The target was FN3con.

Target sequence: MHHHHHHLVPRGSPSPPGNLRVTDVTSTSVTLSWEPPPGPITGYRVEYREAGGEWKEVTVPGSETSYTVTGLKPGTEYEFRVRAVNGAGEGPPSSVSVTT

Starting minibinder sequence: MRLYIIEFLPMRPGGEDDKGFLLRITPEDDPDDARYMALTDREARRFRRYARDGSRYDARELRRIFRAVAAEDDDPDAARRYNAFLRSILRRR

The predicted pose of the binder on its target:
């Protein structure tokens, strides 16, 4: 029954990035910063949208803990999500909302 | 009833740009539901007349603060932006 233990399987998906926060906002950009979750991280997915809008995404190298999203509309509410990615897959997001 | 924490954060902590602040409002009972609005230096000074950094306010007090700041700003676009932000904070649940 227990012969399918995970001793030959990579670690599970990463935890969410820690301490996701906003460090800069202009009328058209938002800078996010976070802390890597435990374990090796190969990348991050940064997802964003206007409230009620479609999600857009970018991929950020795992060596980075900050990213600036540009091309945003002024005076507009955006939701941002950051997920960590490792060899096993991507994890759940950390989220913040920002009005430019 | 429900209390909200107001904070004024300098943009880019540790960075060189100081052209504004982030207004962060967080429900006391849900610290993961913080909302941010960027303020110019002028707007931050106006908000600071009515709200203290790190202090707690209920919904009526928040409405009063935002209304007072909007009245000083004589800018209908700013008032619209403040109202939208406040509505997002005070939404049900």
């Amino acid at each position: 029954m227990h012969h399918h233990h995970h001793h030959l399987v990579p670690r599970g998906s990463p935890s969410p990035p820690g301490n996701l926060r906003v460090t800069d906002v202009t009328s058209t950009s938002v800078t996010l910063s976070w802390e890597p979750p435990p374990g090796p991280i190969t990348g991050y997915r940064v997802e964003y949208r206007e409230a009620g809008g479609e999600w857009k995404e970018v991929t950020v190298p795992g060596s980075e803990t900050s990213y600036t999203v540009t091309g945003l509309k002024p005076g507009t509410e955006y939701e941002f999500r950051v997920r960590a990615v490792n060899g096993a897959g991507e994890g759940p997001p950390s989220s913040v909302s920002v009005t430019t | 009833m429900r209390l909200y924490i107001i904070e004024f954060l300098p943009m880019r902590p540790g960075g060189e740009d100081d052209k504004g602040f982030l207004l962060r409002i967080t429900p006391e009972d849900d610290p993961d539901d913080a909302r941010y609005m960027a303020l110019t230096d002028r707007e931050a000074r106006r908000f600071r007349r009515y709200a203290r950094d790190g202090s707690r306010y209920d919904a009526r007090e928040l409405r009063r603060i935002f209304r007072a700041v909007a009245a000083e700003d004589d800018d209908p676009d700013a008032a619209r932006r403040y109202n939208a932000f406040l509505r997002s904070i005070l939404r049900r649940r």

All structures and binding outcomes here came from computation, and none was measured.

## Variant 1: Met11 and Arg35

With leucine in place of the binder's Met11 and threonine in place of Arg35, the binder was predicted to bind tighter. The starting design had no reliable pose, but this one did. Leu11, in a loop, grazed the target's Thr23, Asp24 and Val25, while Thr35, on the binder's third strand, packed against target Ser97. Threonine favors strands and may have steadied this one, though neither mutation was tested alone. The variant became the template for further mutations.

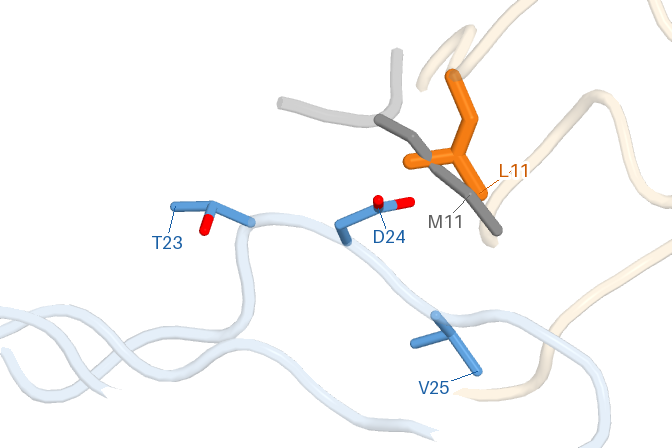
Leucine in place of Met11 near target Thr23, Asp24 and Val25, with the old side chain gray, the new one orange and target residues blue. Throughout, dashed lines are the polar contacts of just the one model drawn; the text follows the consensus of the predictions, so the two can differ.

## Variant 2: Tyr36

With alanine in place of the binder's Tyr36, predicted binding suffered badly. In the template, this third-strand tyrosine packed on target Val22 and Val98, and its backbone hydrogen-bonded to that of Ser97 and Thr99. Alanine could in principle make the same backbone bonds, yet the variant had no dependable pose. The ring's cover over the valines was probably needed to hold the strands together.

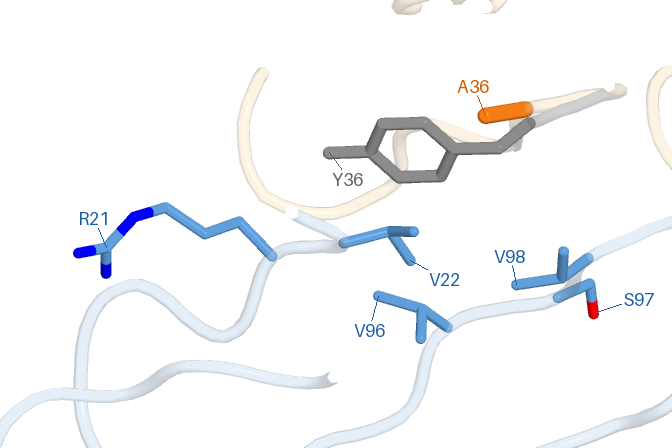
Alanine in place of Tyr36, overlaid on the template's pose, with target Arg21, Val22, Val96, Ser97 and Val98.

## Variant 3: Asp32 and Tyr36

Asparagine in place of the binder's Asp32, together with alanine in place of Tyr36, seemed to hurt modelled binding severely. Asp32, in a loop, had only brushed target Ser95. No convincing pose remained, and since removing the tyrosine had already done that by itself, the result said little about the asparagine. The template was unchanged.

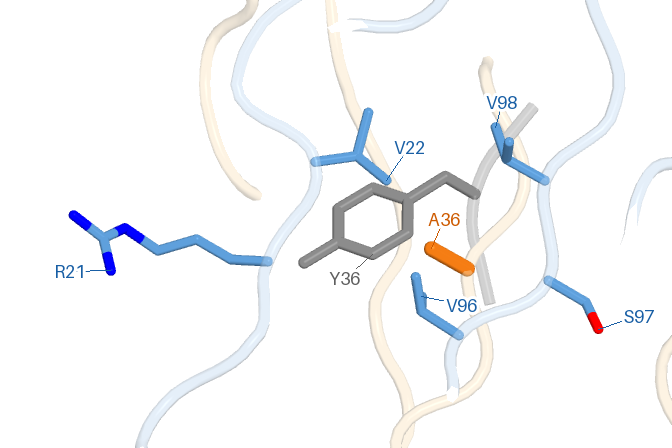
Alanine in place of Tyr36, with target Arg21, Val22, Val96, Ser97 and Val98.

## Variant 4: Ala84

With isoleucine in place of the binder's Ala84, predicted affinity rose far above the template's. On the third helix, alanine had hardly reached target Glu77, whereas isoleucine packed on both Glu77 and Thr99. The larger nonpolar side chain probably filled a gap.

The surrounding contacts shifted too. Binder Phe85 settled on Thr99, Ser88 settled on Glu77, and Ala34 formed a backbone hydrogen bond with Ser97. Binder Tyr36 lost its packing on Val98, and Ala38 lost its backbone bond to Thr99. This became the template.

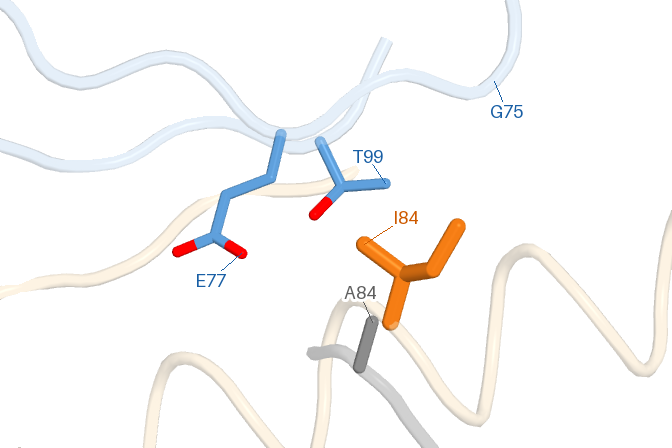
Isoleucine in place of Ala84, with target Gly75, Glu77 and Thr99.

## Variant 5: Leu22 and Arg91

Carrying isoleucine in place of Leu22 and aspartate in place of Arg91, the binder was expected to fall well short of the template. Leu22, on its second strand, had packed on target Val22 and Val25, but isoleucine kept only Val25. Arg91, on the third helix, had formed a salt bridge with target Glu77, whereas aspartate, sharing the glutamate's charge, made no lasting contact. Either loss could have been responsible. Binder Tyr36 regained target Val98, but the variant was dropped.

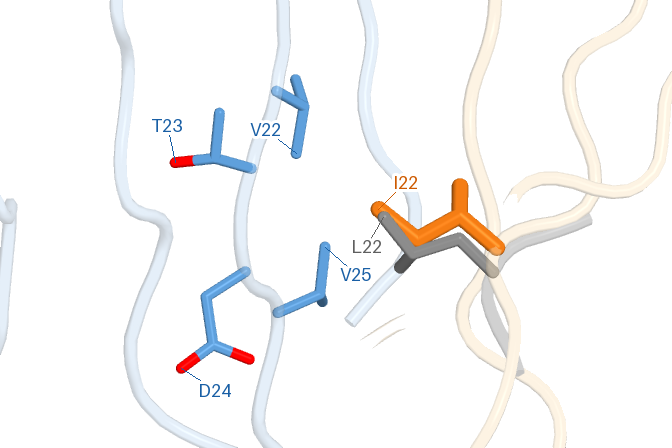
Isoleucine in place of the binder's Leu22, with target Val22, Thr23, Asp24 and Val25.

## Variant 6: Leu9 and Met37

Proline in place of the binder's Leu9, with alanine in place of Met37, sharply reduced the computed affinity of the complex. Leu9, on the first strand, had no stable target contact, and Met37, on the third, only skimmed target Thr99. Such light contacts did not explain why the pose became unreliable. Proline lacks the amide hydrogen used in strand pairing and may have disturbed the binder's own sheet, although its effect was not isolated.

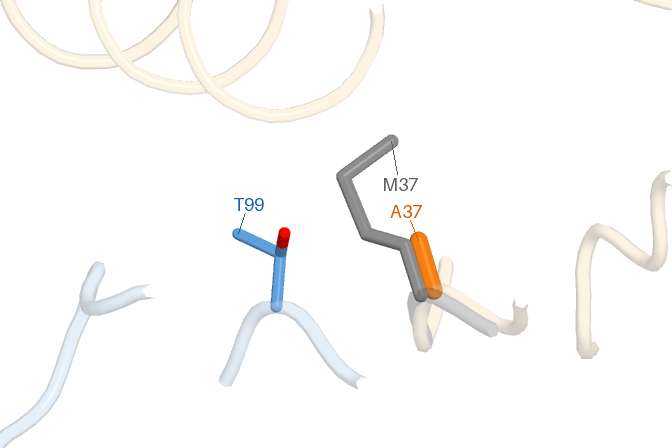
Alanine in place of Met37, overlaid on the template's pose, with target Thr99.

## Variant 7: Phe85

With threonine in place of the binder's Phe85, the model pointed to much looser binding. On the third helix, the ring's packing on target Thr99 gave way to a hydrogen bond with the same residue. Binder Leu11 lost its packing on Asp24, and Thr35 on Ser97, while Glu16 picked up target Thr26 and Tyr36 picked up Val98. A small polar group was apparently a poor substitute for a broad nonpolar face. Phe85 stayed.

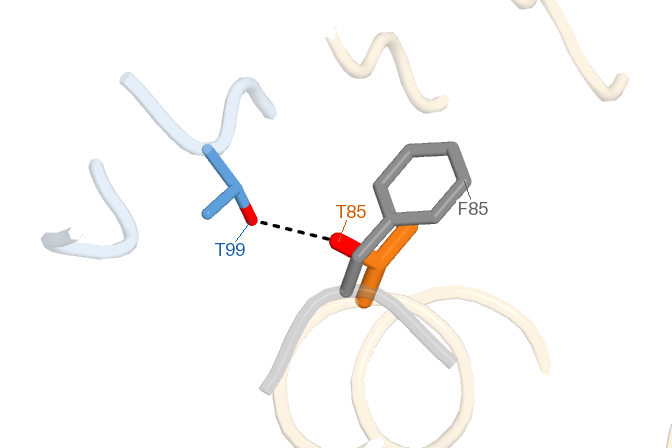
Threonine in place of Phe85, with target Thr99.

## Variant 8: Asp32

With asparagine in place of the binder's Asp32, this time alone, predicted binding improved. Both residues only brushed target Ser95, so the contacts did not explain the gain. Removing a negative charge may have suited a target with several acidic residues. The variant became the template, and its result suggested that losing Tyr36 had been the trouble in variant 3.

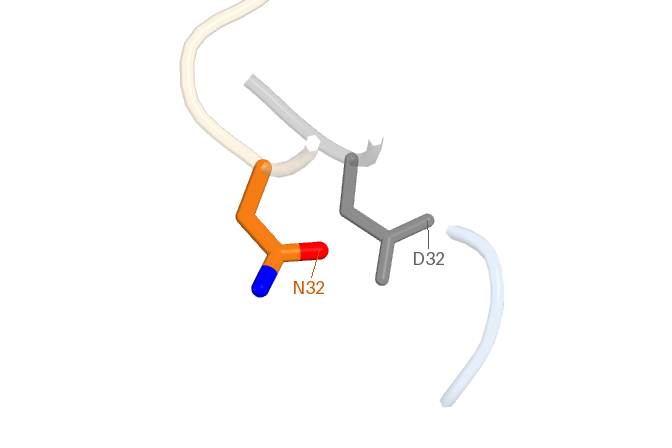
Asparagine in place of Asp32, with no target residue near enough to be drawn.

## Variant 9: Arg24 and Ser88

Serine in place of the binder's Arg24, with asparagine in place of Ser88, appeared very damaging to predicted binding. Ser88, on the third helix, had packed against target Glu77 and hydrogen-bonded to it. Arg24, on the second strand, had no consistent target contact. The variant lacked a reliable pose, perhaps because asparagine fitted poorly beside Glu77 or because the arginine mattered indirectly. Neither mutation was kept.

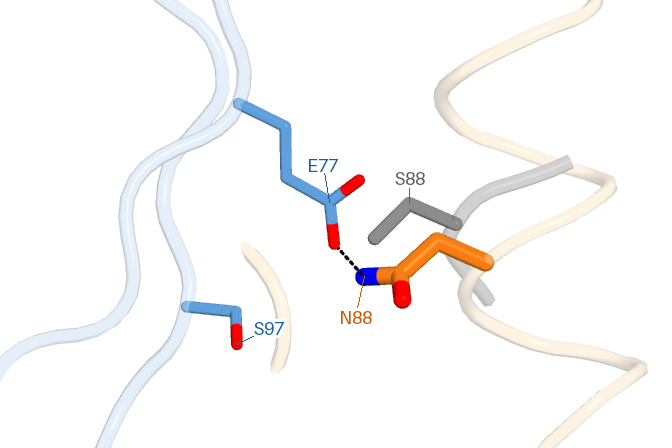
Asparagine in place of Ser88, with target Glu77 and Ser97.

## Variant 10: Phe85

With leucine in place of the binder's Phe85, computed affinity sank far below the template's. Leucine scarcely reached target Thr99, and a new hydrogen bond from binder Arg80 to the backbone of target Gly75 did not compensate. Taken with the threonine result, this suggested that the position needed the ring's size and shape as well as its nonpolar character.

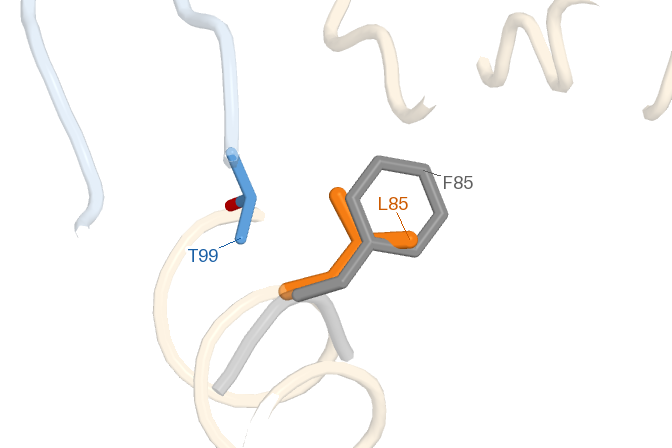
Leucine in place of Phe85, with target Thr99.

## Variant 11: Tyr36 and Glu43

With alanine in place of Tyr36 and glutamine in place of Glu43, the binder was expected to underperform the template by a wide margin. Tyr36 by now packed on target Val22 and Val96 and hydrogen-bonded to the backbone of Val22, besides pairing with Ser97 and Thr99. Glu43, on the binder's first helix, had no sustained target contact. No trustworthy pose emerged, most plausibly because the tyrosine was gone.

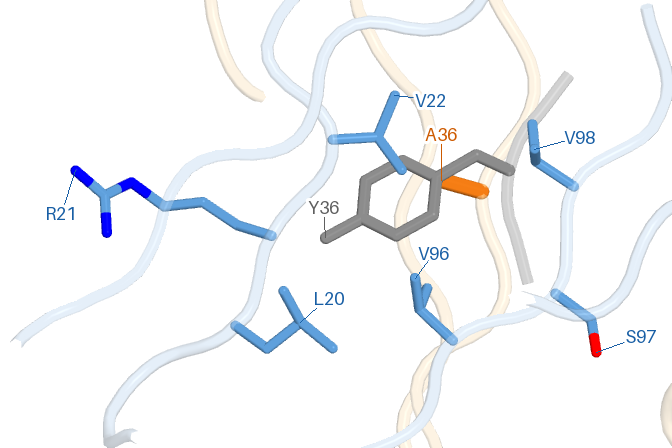
Alanine in place of Tyr36, with target Leu20, Arg21, Val22, Val96, Ser97 and Val98.

## Variant 12: Arg24 and Arg92

Tyrosine in place of the binder's Arg24, with aspartate in place of Arg92, was strongly affinity-reducing in the modelled complex. Arg24 had no regular partner on the target, and Arg92, in the terminal loop, only grazed target Ser97, so direct contacts did not account for the loss of a reliable pose. The pair made the binder more negative, which may have been unfavorable. The template kept both arginines.

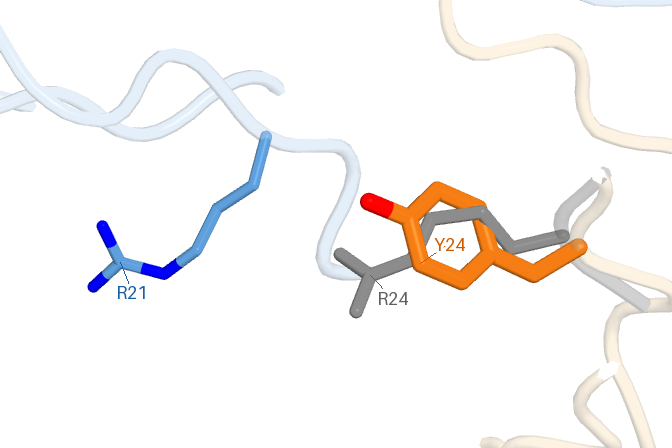
Tyrosine in place of the binder's Arg24, with target Arg21.

## Variant 13: Leu11 and Ala34

With methionine back in place of Leu11 and leucine in place of Ala34, the binder was predicted to bind more tightly. Methionine packed on target Asp24, as leucine had. Leu34, on the third strand, kept the backbone hydrogen bond with target Ser97 and added packing on Val96, while binder Ser88 lost its hydrogen bond to Glu77. Covering the valine was a plausible source of the gain, but the mutations were not separated. Both entered the template.

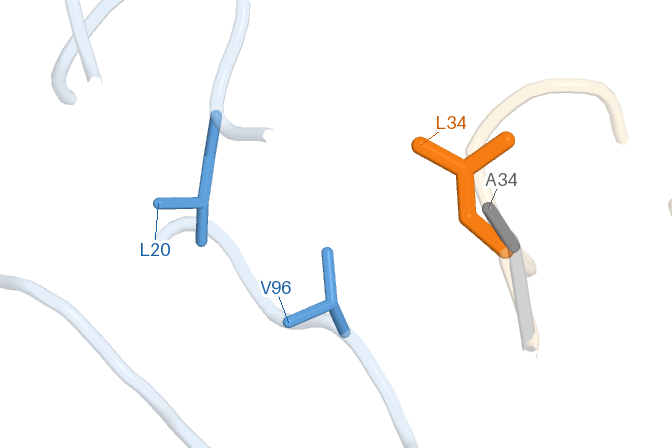
Leucine in place of Ala34, with target Leu20 and Val96.

## Variant 14: Ile84

With lysine in place of the binder's Ile84, predicted binding suffered heavily. Isoleucine had packed on target Thr99. Lysine lost that contact and only grazed Glu77, forming no salt bridge despite its opposite charge. Binder Tyr36 gained packing on Val98, which was not enough. As the alanine had also suggested, this position seemed to call for compact nonpolar bulk, and Ile84 stayed.

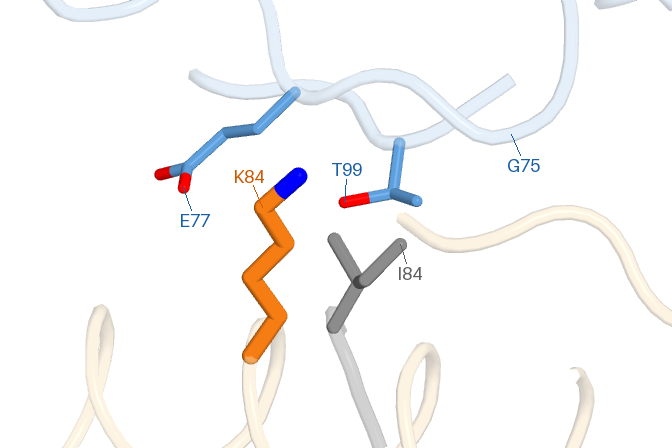
Lysine in place of Ile84, with target Gly75, Glu77 and Thr99.

## Variant 15: Leu34 and Tyr36

Alanine in place of both Leu34 and Tyr36 on the binder seemed to weaken computed binding greatly. The pair removed the third strand's side-chain cover over target Val22 and Val96, and no credible pose remained. Earlier templates had held a pose with Ala34, so the missing tyrosine was again the likelier cause. The variant was set aside.

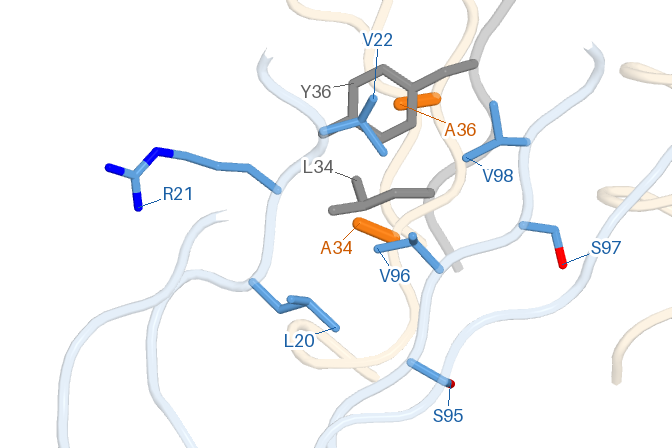
Alanine in place of Tyr36 and Leu34, with target Leu20, Arg21, Val22, Ser95, Val96, Ser97 and Val98.

## Variant 16: Met11 and Phe85

With leucine in place of the binder's Met11 and tyrosine in place of Phe85, expected affinity fell far below the template's. Leu11 only skimmed target Thr23, Asp24 and Val25, where methionine had packed on Asp24. Tyr85 still packed on target Thr99, but binder Ile84 lost that contact, Leu22 lost Thr23, and Thr35 lost Ser97.

In exchange, binder Arg12 formed a salt bridge with Asp24, Tyr36 packed on Val98, and Met37 packed on Thr99. Since earlier templates had tolerated Leu11, the added hydroxyl may have unsettled the packing, though it was not tested alone.

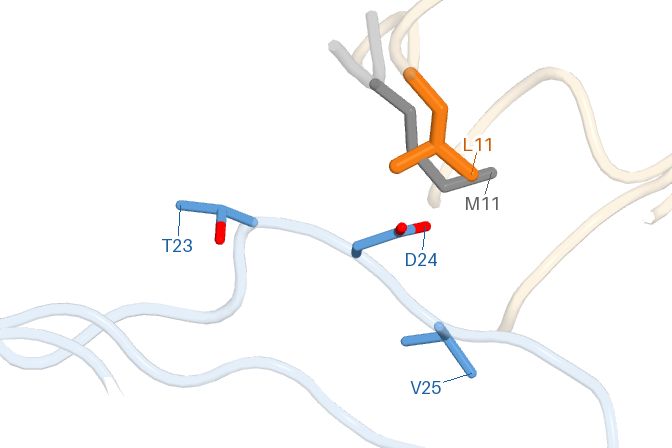
Leucine in place of Met11, with target Thr23, Asp24 and Val25.

## The best design

Variant 13 was the best overall, with a confidently modelled interface and far better predicted binding than the starting design. It retained Asn32, Leu34, Thr35 and Ile84, with position 11 back at methionine.

Final sequence: MRLYIIEFLPMRPGGEDDKGFLLRITPEDDPNDLTYMALTDREARRFRRYARDGSRYDARELRRIFRAVAAEDDDPDAARRYNIFLRSILRRR

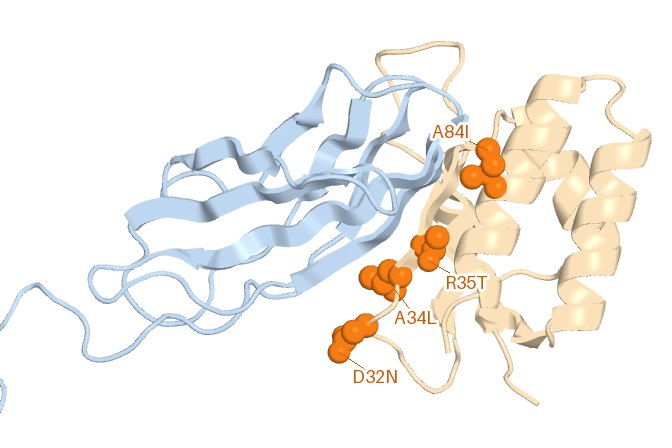
The final complex, with the target pale blue, the binder pale orange and side chains that differ from the start as orange spheres.

## What the predictions favored

The predictions favored a binder strand paired with the target's backbone at Ser97 and Thr99, with large side chains covering the nearby valines. Binder Tyr36, over Val22 and Val96, was the clearest requirement, since every variant with alanine there lacked a reliable pose. Nonpolar Leu34 on Val96 and small, strand-forming Thr35 on Ser97 supported it, though each arrived with another mutation. Binder Leu22 and Ala38 extended the packing to target Val25, and Met11 rested on Asp24.

On the third helix, the models preferred branched, nonpolar Ile84 and aromatic Phe85 against target Thr99. Beside them, small Ser88 and positively charged Arg91 met target Glu77, and Arg81 packed on Gly75. In the loop near target Ser95, neutral Asn32 was favored over aspartate.

The predictions argued against alanine at binder position 36, alanine or lysine at 84, and threonine or leucine at 85. Paired mutations gave less certain warnings against proline in the first strand, tyrosine at 85, replacing Arg24 or Ser88, isoleucine at 22, and aspartate at 91 or 92.